The target is the HigA family addiction module antidote protein: MLQHAAHPGEVLKDELEELGITPTELARQIDVPANRMSQIIQGKRSITGDTALRLGHWFKTDPQFWMNLQAQFDLVAAQETAGETIQALPTRPTEQGASTQPR

The starting binder is a nanobody, numbered sequentially along its chain: QLQLVESGGGLVQPGGSLRLSCAASGFTSSKGYMAWVRQPHGKGLEYIAQILIKTGVPYYSDSVKGRFTISRDNAKNTLYLQMNSLKPEDTAMYYCAKSSSVSPGAKFYKGQGTQVTVSS

Structure prediction before any mutation:
Amino acid sequence: MLQHAAHPGEVLKDELEELGITPTELARQIDVPANRMSQIIQGKRSITGDTALRLGHWFKTDPQFWMNLQAQFDLVAAQETAGETIQALPTRPTEQGASTQPR
Amino acid sequence: QLQLVESGGGLVQPGGSLRLSCAASGFTSSKGYMAWVRQPHGKGLEYIAQILIKTGVPYYSDSVKGRFTISRDNAKNTLYLQMNSLKPEDTAMYYCAKSSSVSPGAKFYKGQGTQVTVSS
């Protein structure tokens, strides 16, 4: 089901365009370096937990929103790069008996 | 013009399930969010689940996480909310909404709503 995912920076760019605020001004308001913000917007840098918390505070939304976007993007990118190779790898062996010992 | 028509509400016992639908029309942009919001009688609106139109990435409030699932059929332009393990506190009018921003205070458009009542 992973067909396409935009980099979280594209979504952030869309939000800023809707509000009429520049990436530089957002960076100033959430206290991150302007170059970090620029790299995120350009799709060159991932959103980390720290950045997600700062964006969540500023946007008044759950920071998990930003982490979910990043997670989907990472999975799609990995699928595109190594998906066929990964599908050829072995999987966990199927359990064939019951264990009575606690862990 | 934007139209949002909810359906699927009703009366259900605690622990039960319902699936809400929202037929959407009248917009062409892939920007923005669709959401389910609810309003218990005499209380304010609560955003409970949303989905980013561009990517399909969902988000849930803590009050429904693990019990509700938002999804969207792009071909039919229909938004769904699967509600499981319903509790009396889930009783509310449920609205389908479209918003241009993730922020809770952003302007949004909502439909007429569909009533969900969870009672024993």

All structures and binding outcomes here are computational estimates, and none has been measured.

The first step combines Y33->I and T55->H. Binder Y33 hydrogen-bonds to target E15 and rests against F65, while binder T55 touches target A6 and forms a backbone hydrogen bond with Q72. Placed in the starting design, the pair leaves predicted binding where it was. I33 makes no lasting contact, whereas H55 meets target A6 and V11 and hydrogen-bonds to D14. The gains may offset the losses, and the starting design remains the running best.

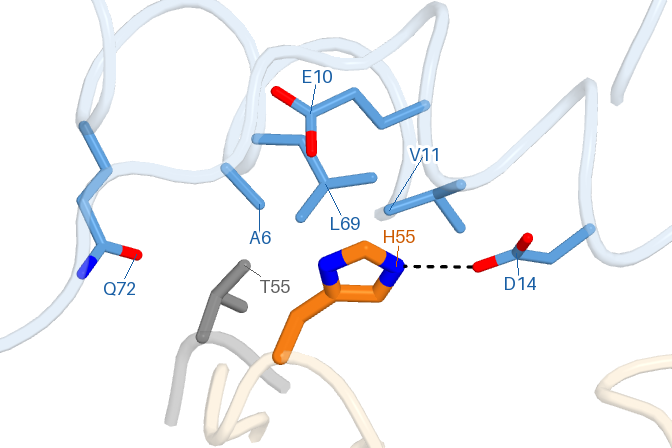
T55->H, with the old side chain in gray, the new one in orange, and target residues including A6, V11, D14 and Q72 in blue. These views use one predicted model apiece and draw its polar contacts as dashes; the text follows the consensus of the predictions, so the two can differ.

The next step is S100->N, at a serine that touches and hydrogen-bonds to target E18. The predicted verdict is a gain. N100 stays against E18 without the hydrogen bond. Elsewhere, binder K31 gains a salt bridge to target E18 and binder L52 reaches target F65, while binder Y33 loses its contacts. The benefit may come from this rearrangement more than from the asparagine's own contact. The change is carried forward.

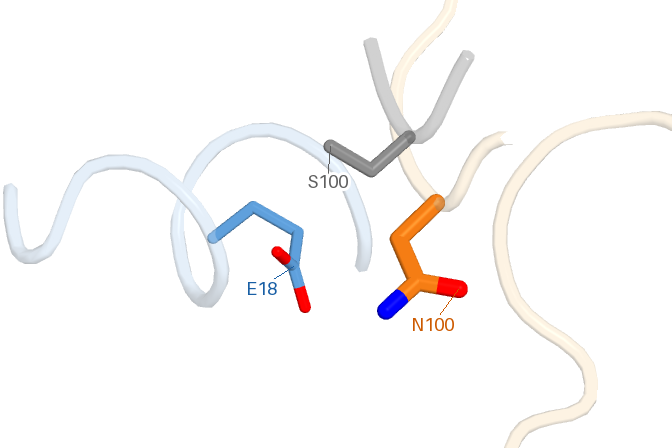
S100->N beside target E18.

K31->R replaces a lysine that lies against target D14 and E18 and forms salt bridges with E17 and E18. Carrying it, the binder is predicted to bind less well than the running best. R31 keeps both salt bridges but fits less closely against E18, and binder K54 gains contact with target A6. These small differences do not clearly explain the loss, and the change is set aside.

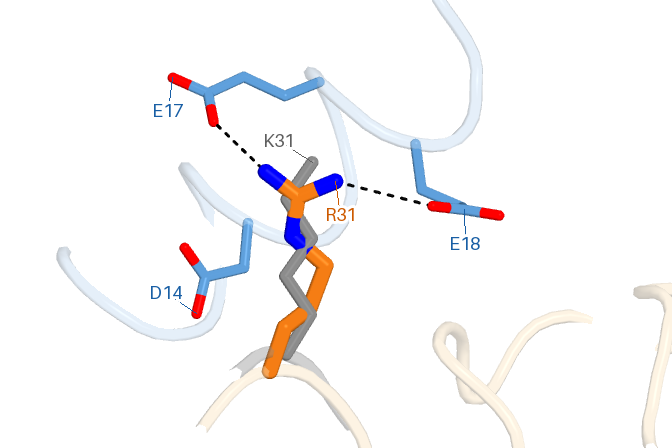
K31->R with target D14, E17 and E18.

T55->V and N100->R alter residues that touch target L69 and E18, respectively. Placed in the running best, they shift predicted binding unfavorably. The variant cannot be positioned reliably on the target, so its contacts are unknown. Either the missing threonine hydroxyl or the longer side chain at binder position 100 could be responsible, and neither change is kept.

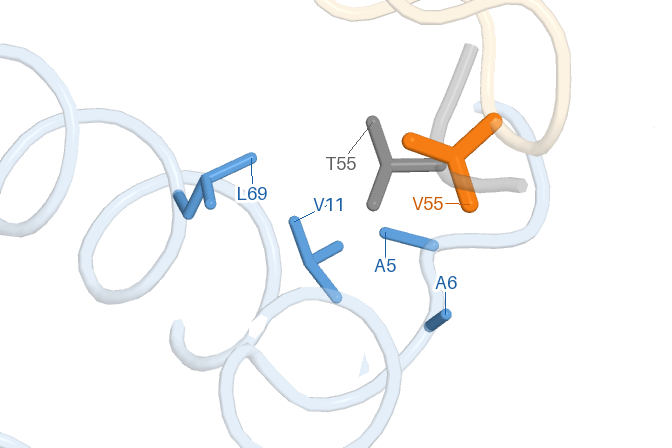
T55->V among target A5, A6, V11 and L69.

K31->H and K54->G replace two lysines, the first paired with target E17 and E18 and the second with target D14. The computed verdict is a large loss. No dependable bound arrangement emerges. Histidine is mostly uncharged at neutral pH and glycine has no side chain, so the pair plausibly removes positive charge that suits this acidic helix. Both lysines stay in the running best.

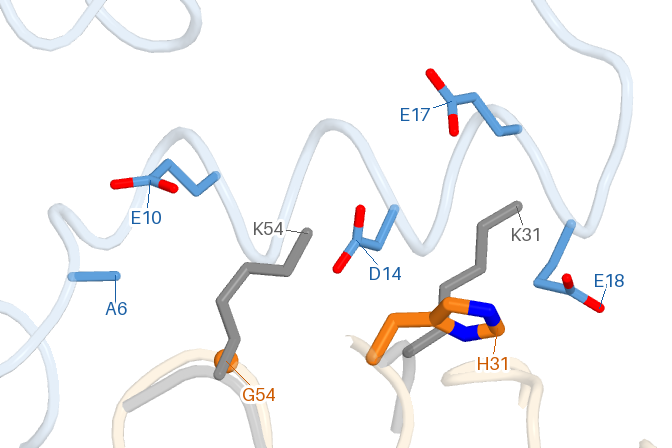
K31->H and K54->G, laid onto the earlier design's pose, near target D14, E17 and E18.

A106->G removes a methyl group from a residue with no persistent target contact. With this change, modelled binding is impaired relative to the running best. G106 also stays clear of the target, while binder K31 loosens against target E18 and binder K54 picks up target A6. Glycine may make the binder's loop more flexible, but the contacts offer no direct explanation. Alanine is retained.

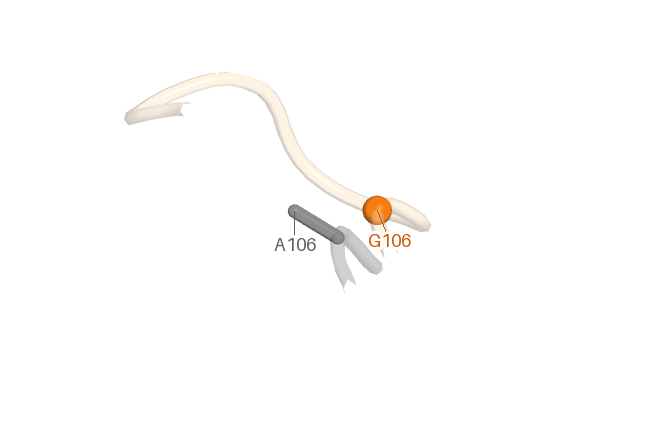
A106->G, with no target residue close enough to be drawn.

The next step brings together L52->Q, V57->I and S103->I. L52 sits against target F65 and L69, V57 against target L69 and Q72, and S103 only grazes target E15 and F59. Introduced into the running best, the three leave expected binding about where it was. Q52 largely withdraws from its partners, I57 keeps the valine's contacts, and I103 settles onto target E15 and F59. Nonpolar contact lost at one site may be recovered at another. None of the changes is adopted.

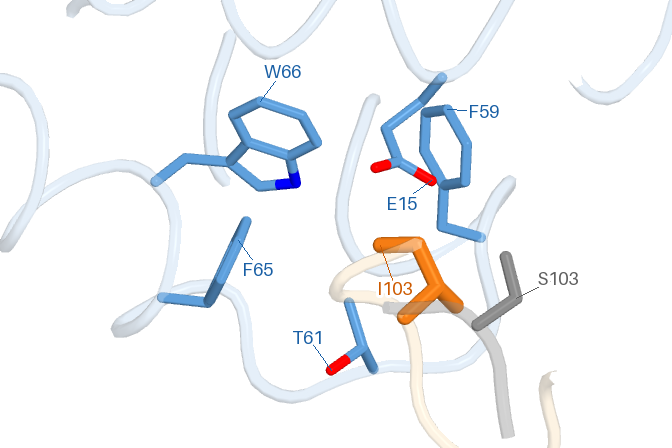
S103->I with target E15, F59, T61, F65 and W66.

S30->D alters a serine that only brushes target D14. The predicted verdict is neutral. D30 puts a negative charge near that of D14, apparently at little cost, perhaps because it sits at the edge of the interface where water can screen the repulsion. The running best keeps its serine.

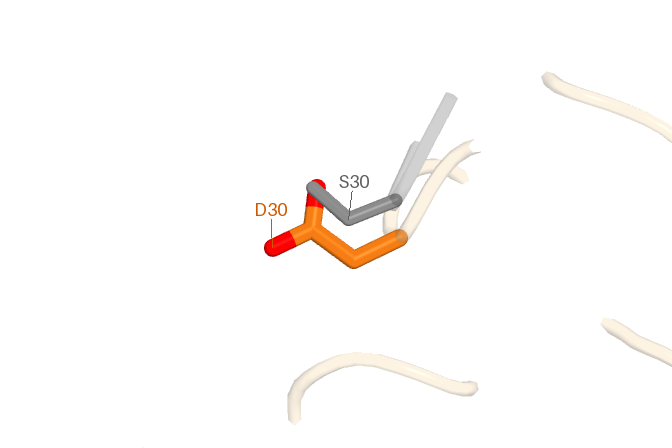
S30->D, with no target residue within drawing range.

K31->R, M34->L and L52->N come next. K31 touches target D14 and forms salt bridges with E17 and E18, M34 has no stable target contact, and L52 leans on target F65 and L69. Carrying all three, the binder improves on the running best in predicted binding. R31 keeps both bridges and adds a hydrogen bond to the backbone of target D14, L34 remains out of contact, and N52 just reaches target V11. Binder Y33 regains target E15 and F65, and binder V57 regains target N68.

Because K31->R alone is unfavorable, the gain seems to need at least one of its companions, possibly by letting Y33 settle back onto the target. All three changes are carried forward.

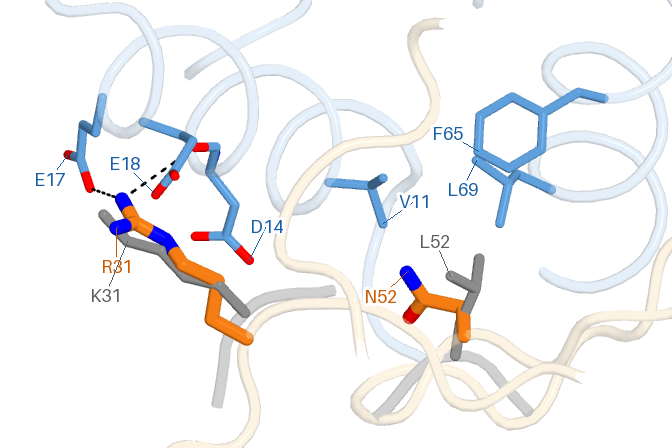
K31->R and L52->N with target V11, D14, E17, E18, F65 and L69.

S101->Y replaces a serine that hydrogen-bonds to target E15. Placed in the running best, it shifts predicted binding sharply for the worse. The modelled complex is too uncertain for contacts to be assigned. A rigid, uncharged ring may be a poor substitute for a small hydrogen-bond donor beside the target's glutamates, and the change is dropped.

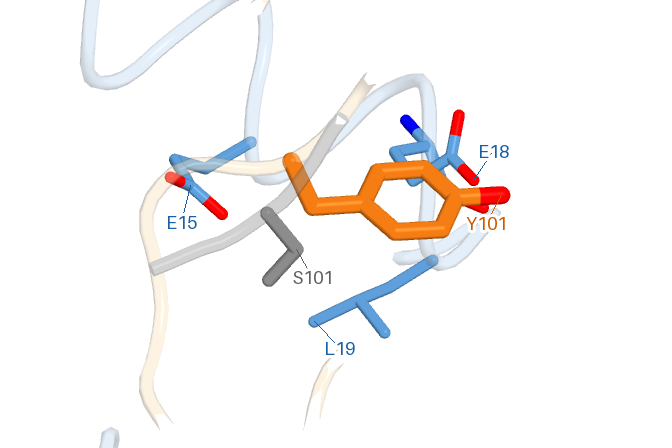
S101->Y, laid onto the earlier design's pose, near target E15, E18 and L19.

S101->I and P104->Q alter that same serine and a proline resting on target K60. The computed verdict is a large loss. I101 touches target E15, E18 and L19 but cannot make the serine's hydrogen bond, and Q104 scarcely reaches K60. New bonds from binder R31 to target D14 and binder N100 to target E18 do not compensate. Covering acidic groups with a nonpolar side chain may be costly, as may losing the proline. Neither change is kept.

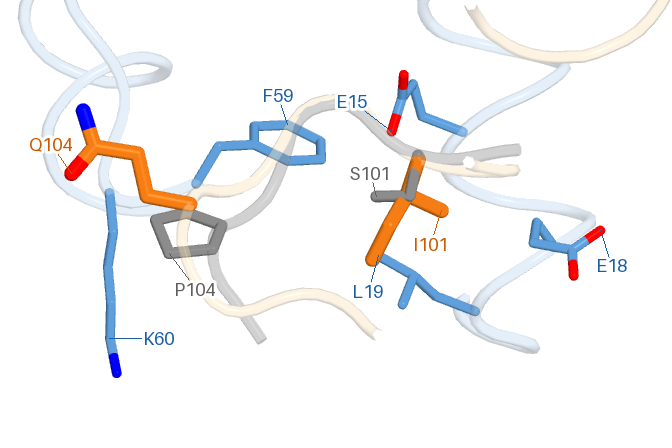
S101->I and P104->Q with target E15, E18, L19, F59 and K60.

The following step pairs V102->I with G105->F. V102 nestles among target E15, T61 and F65 and makes a backbone hydrogen bond to E15, while G105 has no regular partner. With both changes, expected binding is weaker than in the running best. I102 keeps the valine's contacts and adds target F59, F105 finds no steady partner, and binder P104 loses target K60. The added bulk at either site may displace the loop, and the pair is discarded.

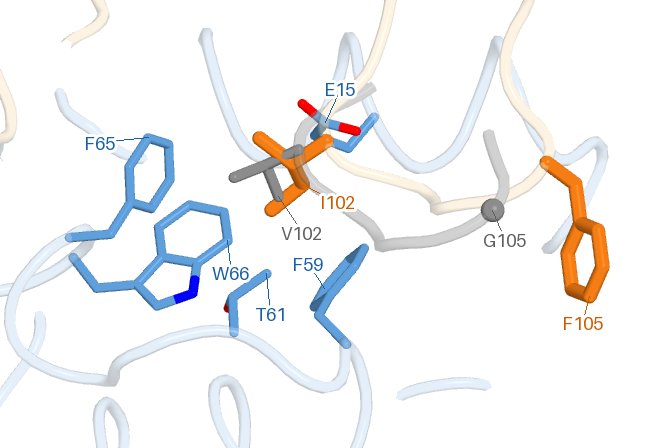
V102->I and G105->F with target E15, F59, T61, F65 and W66.

Y33->F, N52->D and P104->G are tried together. Y33 hydrogen-bonds to target E15 and touches F65, N52 skims target V11, and P104 contacts target K60. In the running best, the changes produce a large unfavorable shift in predicted binding. The variant has no trustworthy placement on the target. The lost hydroxyl, the negative charge near an acidic surface and a looser loop are all possible causes, which this step cannot separate. The running best stands.

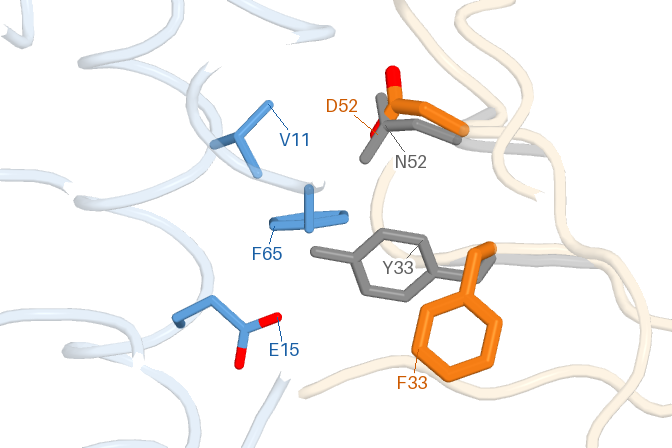
Y33->F and N52->D, laid onto the earlier design's pose, near target V11, E15 and F65.

S101->R and G105->D replace the serine bonded to target E15 and the glycine that lacks a steady contact. The predicted verdict is a gain. R101 gives up the hydrogen bond and lies along target E18 and L19, D105 lightly touches target K60, and binder R31 adds a salt bridge to target D14. Each new side chain sits near an opposite charge, which may help, although neither forms a salt bridge and neither can be credited alone. Both are carried forward.

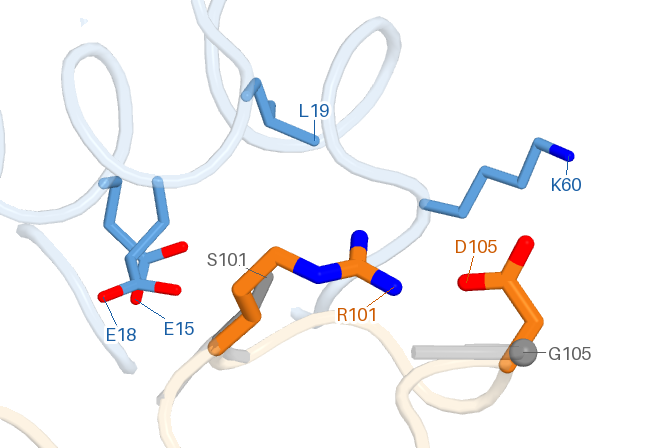
S101->R and G105->D with target E15, E18, L19 and K60.

N100->Y and P104->V alter residues lying against target E18 and K60, respectively. Carrying them, the binder falls below the running best in modelled binding. Y100 still contacts E18, but V104 hardly meets K60. The loss may reflect that weaker contact, the absence of proline's backbone constraint or the tyrosine's bulk. Neither change is retained.

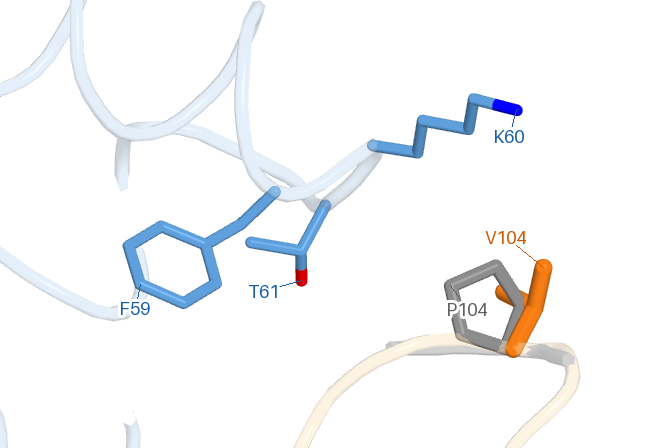
P104->V with target F59, K60 and T61.

K54->N replaces a lysine that touches target A6 and forms a salt bridge with D14. Placed in the running best, it shifts predicted binding strongly in the unfavorable direction. No bound position can be assigned with confidence. Asparagine is shorter and neutral, so loss of the salt bridge is the likely cause, in keeping with the earlier large loss that includes K54->G. The lysine stays.

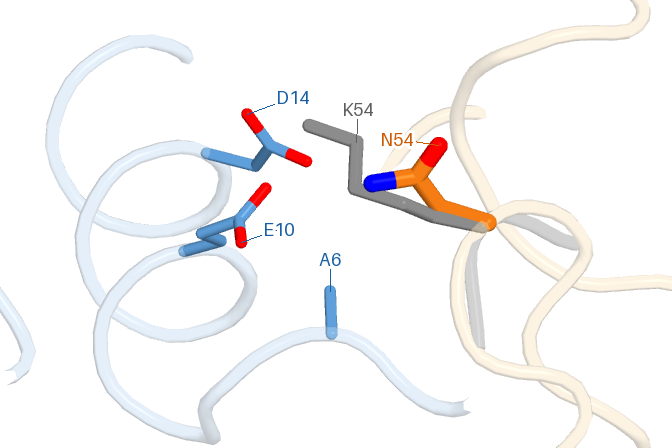
K54->N, laid onto the earlier design's pose, near target A6, E10 and D14.

Another step joins R31->K with V102->T. R31 forms salt bridges with target D14, E17 and E18, and V102 contacts target E15, T61 and F65. The computed verdict is a loss. K31 keeps only the bridge to E17. T102 retains the backbone hydrogen bond to E15 but no longer fits against that residue, and binder Y59 loses target Q64. Reduced charge pairing and a polar group in a largely nonpolar site could each contribute, and the pair is rejected.

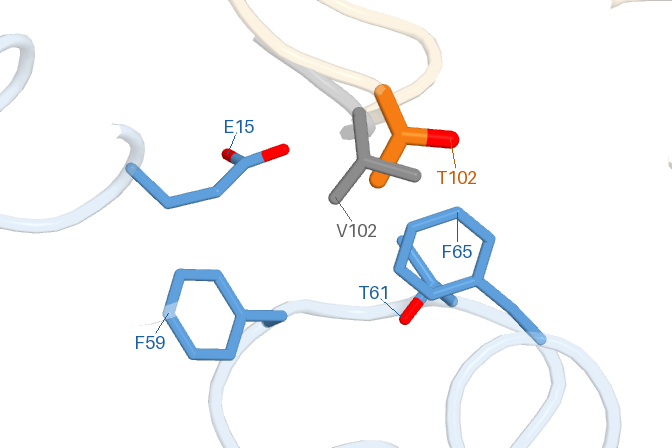
V102->T with target E15, F59, T61 and F65.

The overall best design carries K31->R, M34->L, L52->N, S100->N, S101->R and G105->D. It is predicted to bind far better than the starting design, with moderate confidence in its modelled interface.

Its sequence is: QLQLVESGGGLVQPGGSLRLSCAASGFTSSRGYLAWVRQPHGKGLEYIAQINIKTGVPYYSDSVKGRFTISRDNAKNTLYLQMNSLKPEDTAMYYCAKSNRVSPDAKFYKGQGTQVTVSS

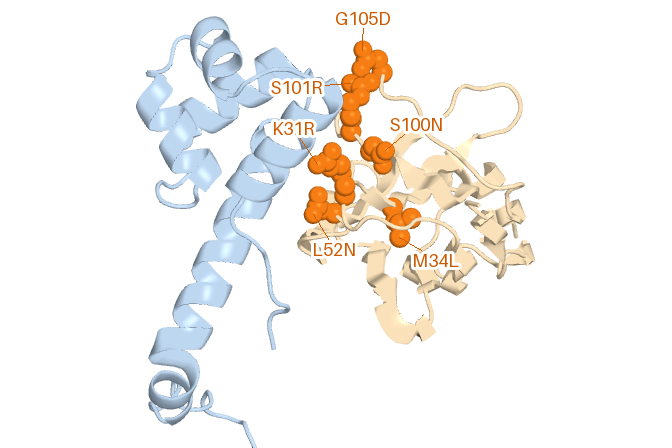
The whole final complex, with the target in pale blue, the binder in pale orange and the side chains that differ from the start as orange spheres.

The predictions favor a binder that presents long, positively charged side chains to the target's acidic helix at D14, E17 and E18. The clearest case is binder K54, which pairs with target D14. Binder R31 reaches all three acids, although arginine is favored there only in combination with other changes. Binder N100, an improvement on serine by itself, and R101, which arrives with D105, complete the contacts around target E18 and L19.

Beside this charged patch, the favored design combines close fit with hydrogen bonds. Binder Y33 and the compact, nonpolar V102 both engage target E15 and F65, binder S103 bonds to the backbone of target F59, and binder P104 rests on target K60. Binder T55 and V57 cover target A6, N68, L69 and Q72, and binder Y59, which is never varied, hydrogen-bonds to target D62.

The predictions disfavor removing the charge at binder position 54, placing tyrosine at 101 and placing glycine at 106. Less certainly, because these changes come only in groups, they also argue against histidine at 31, arginine or tyrosine at 100, isoleucine at 101, and replacing V102 or P104.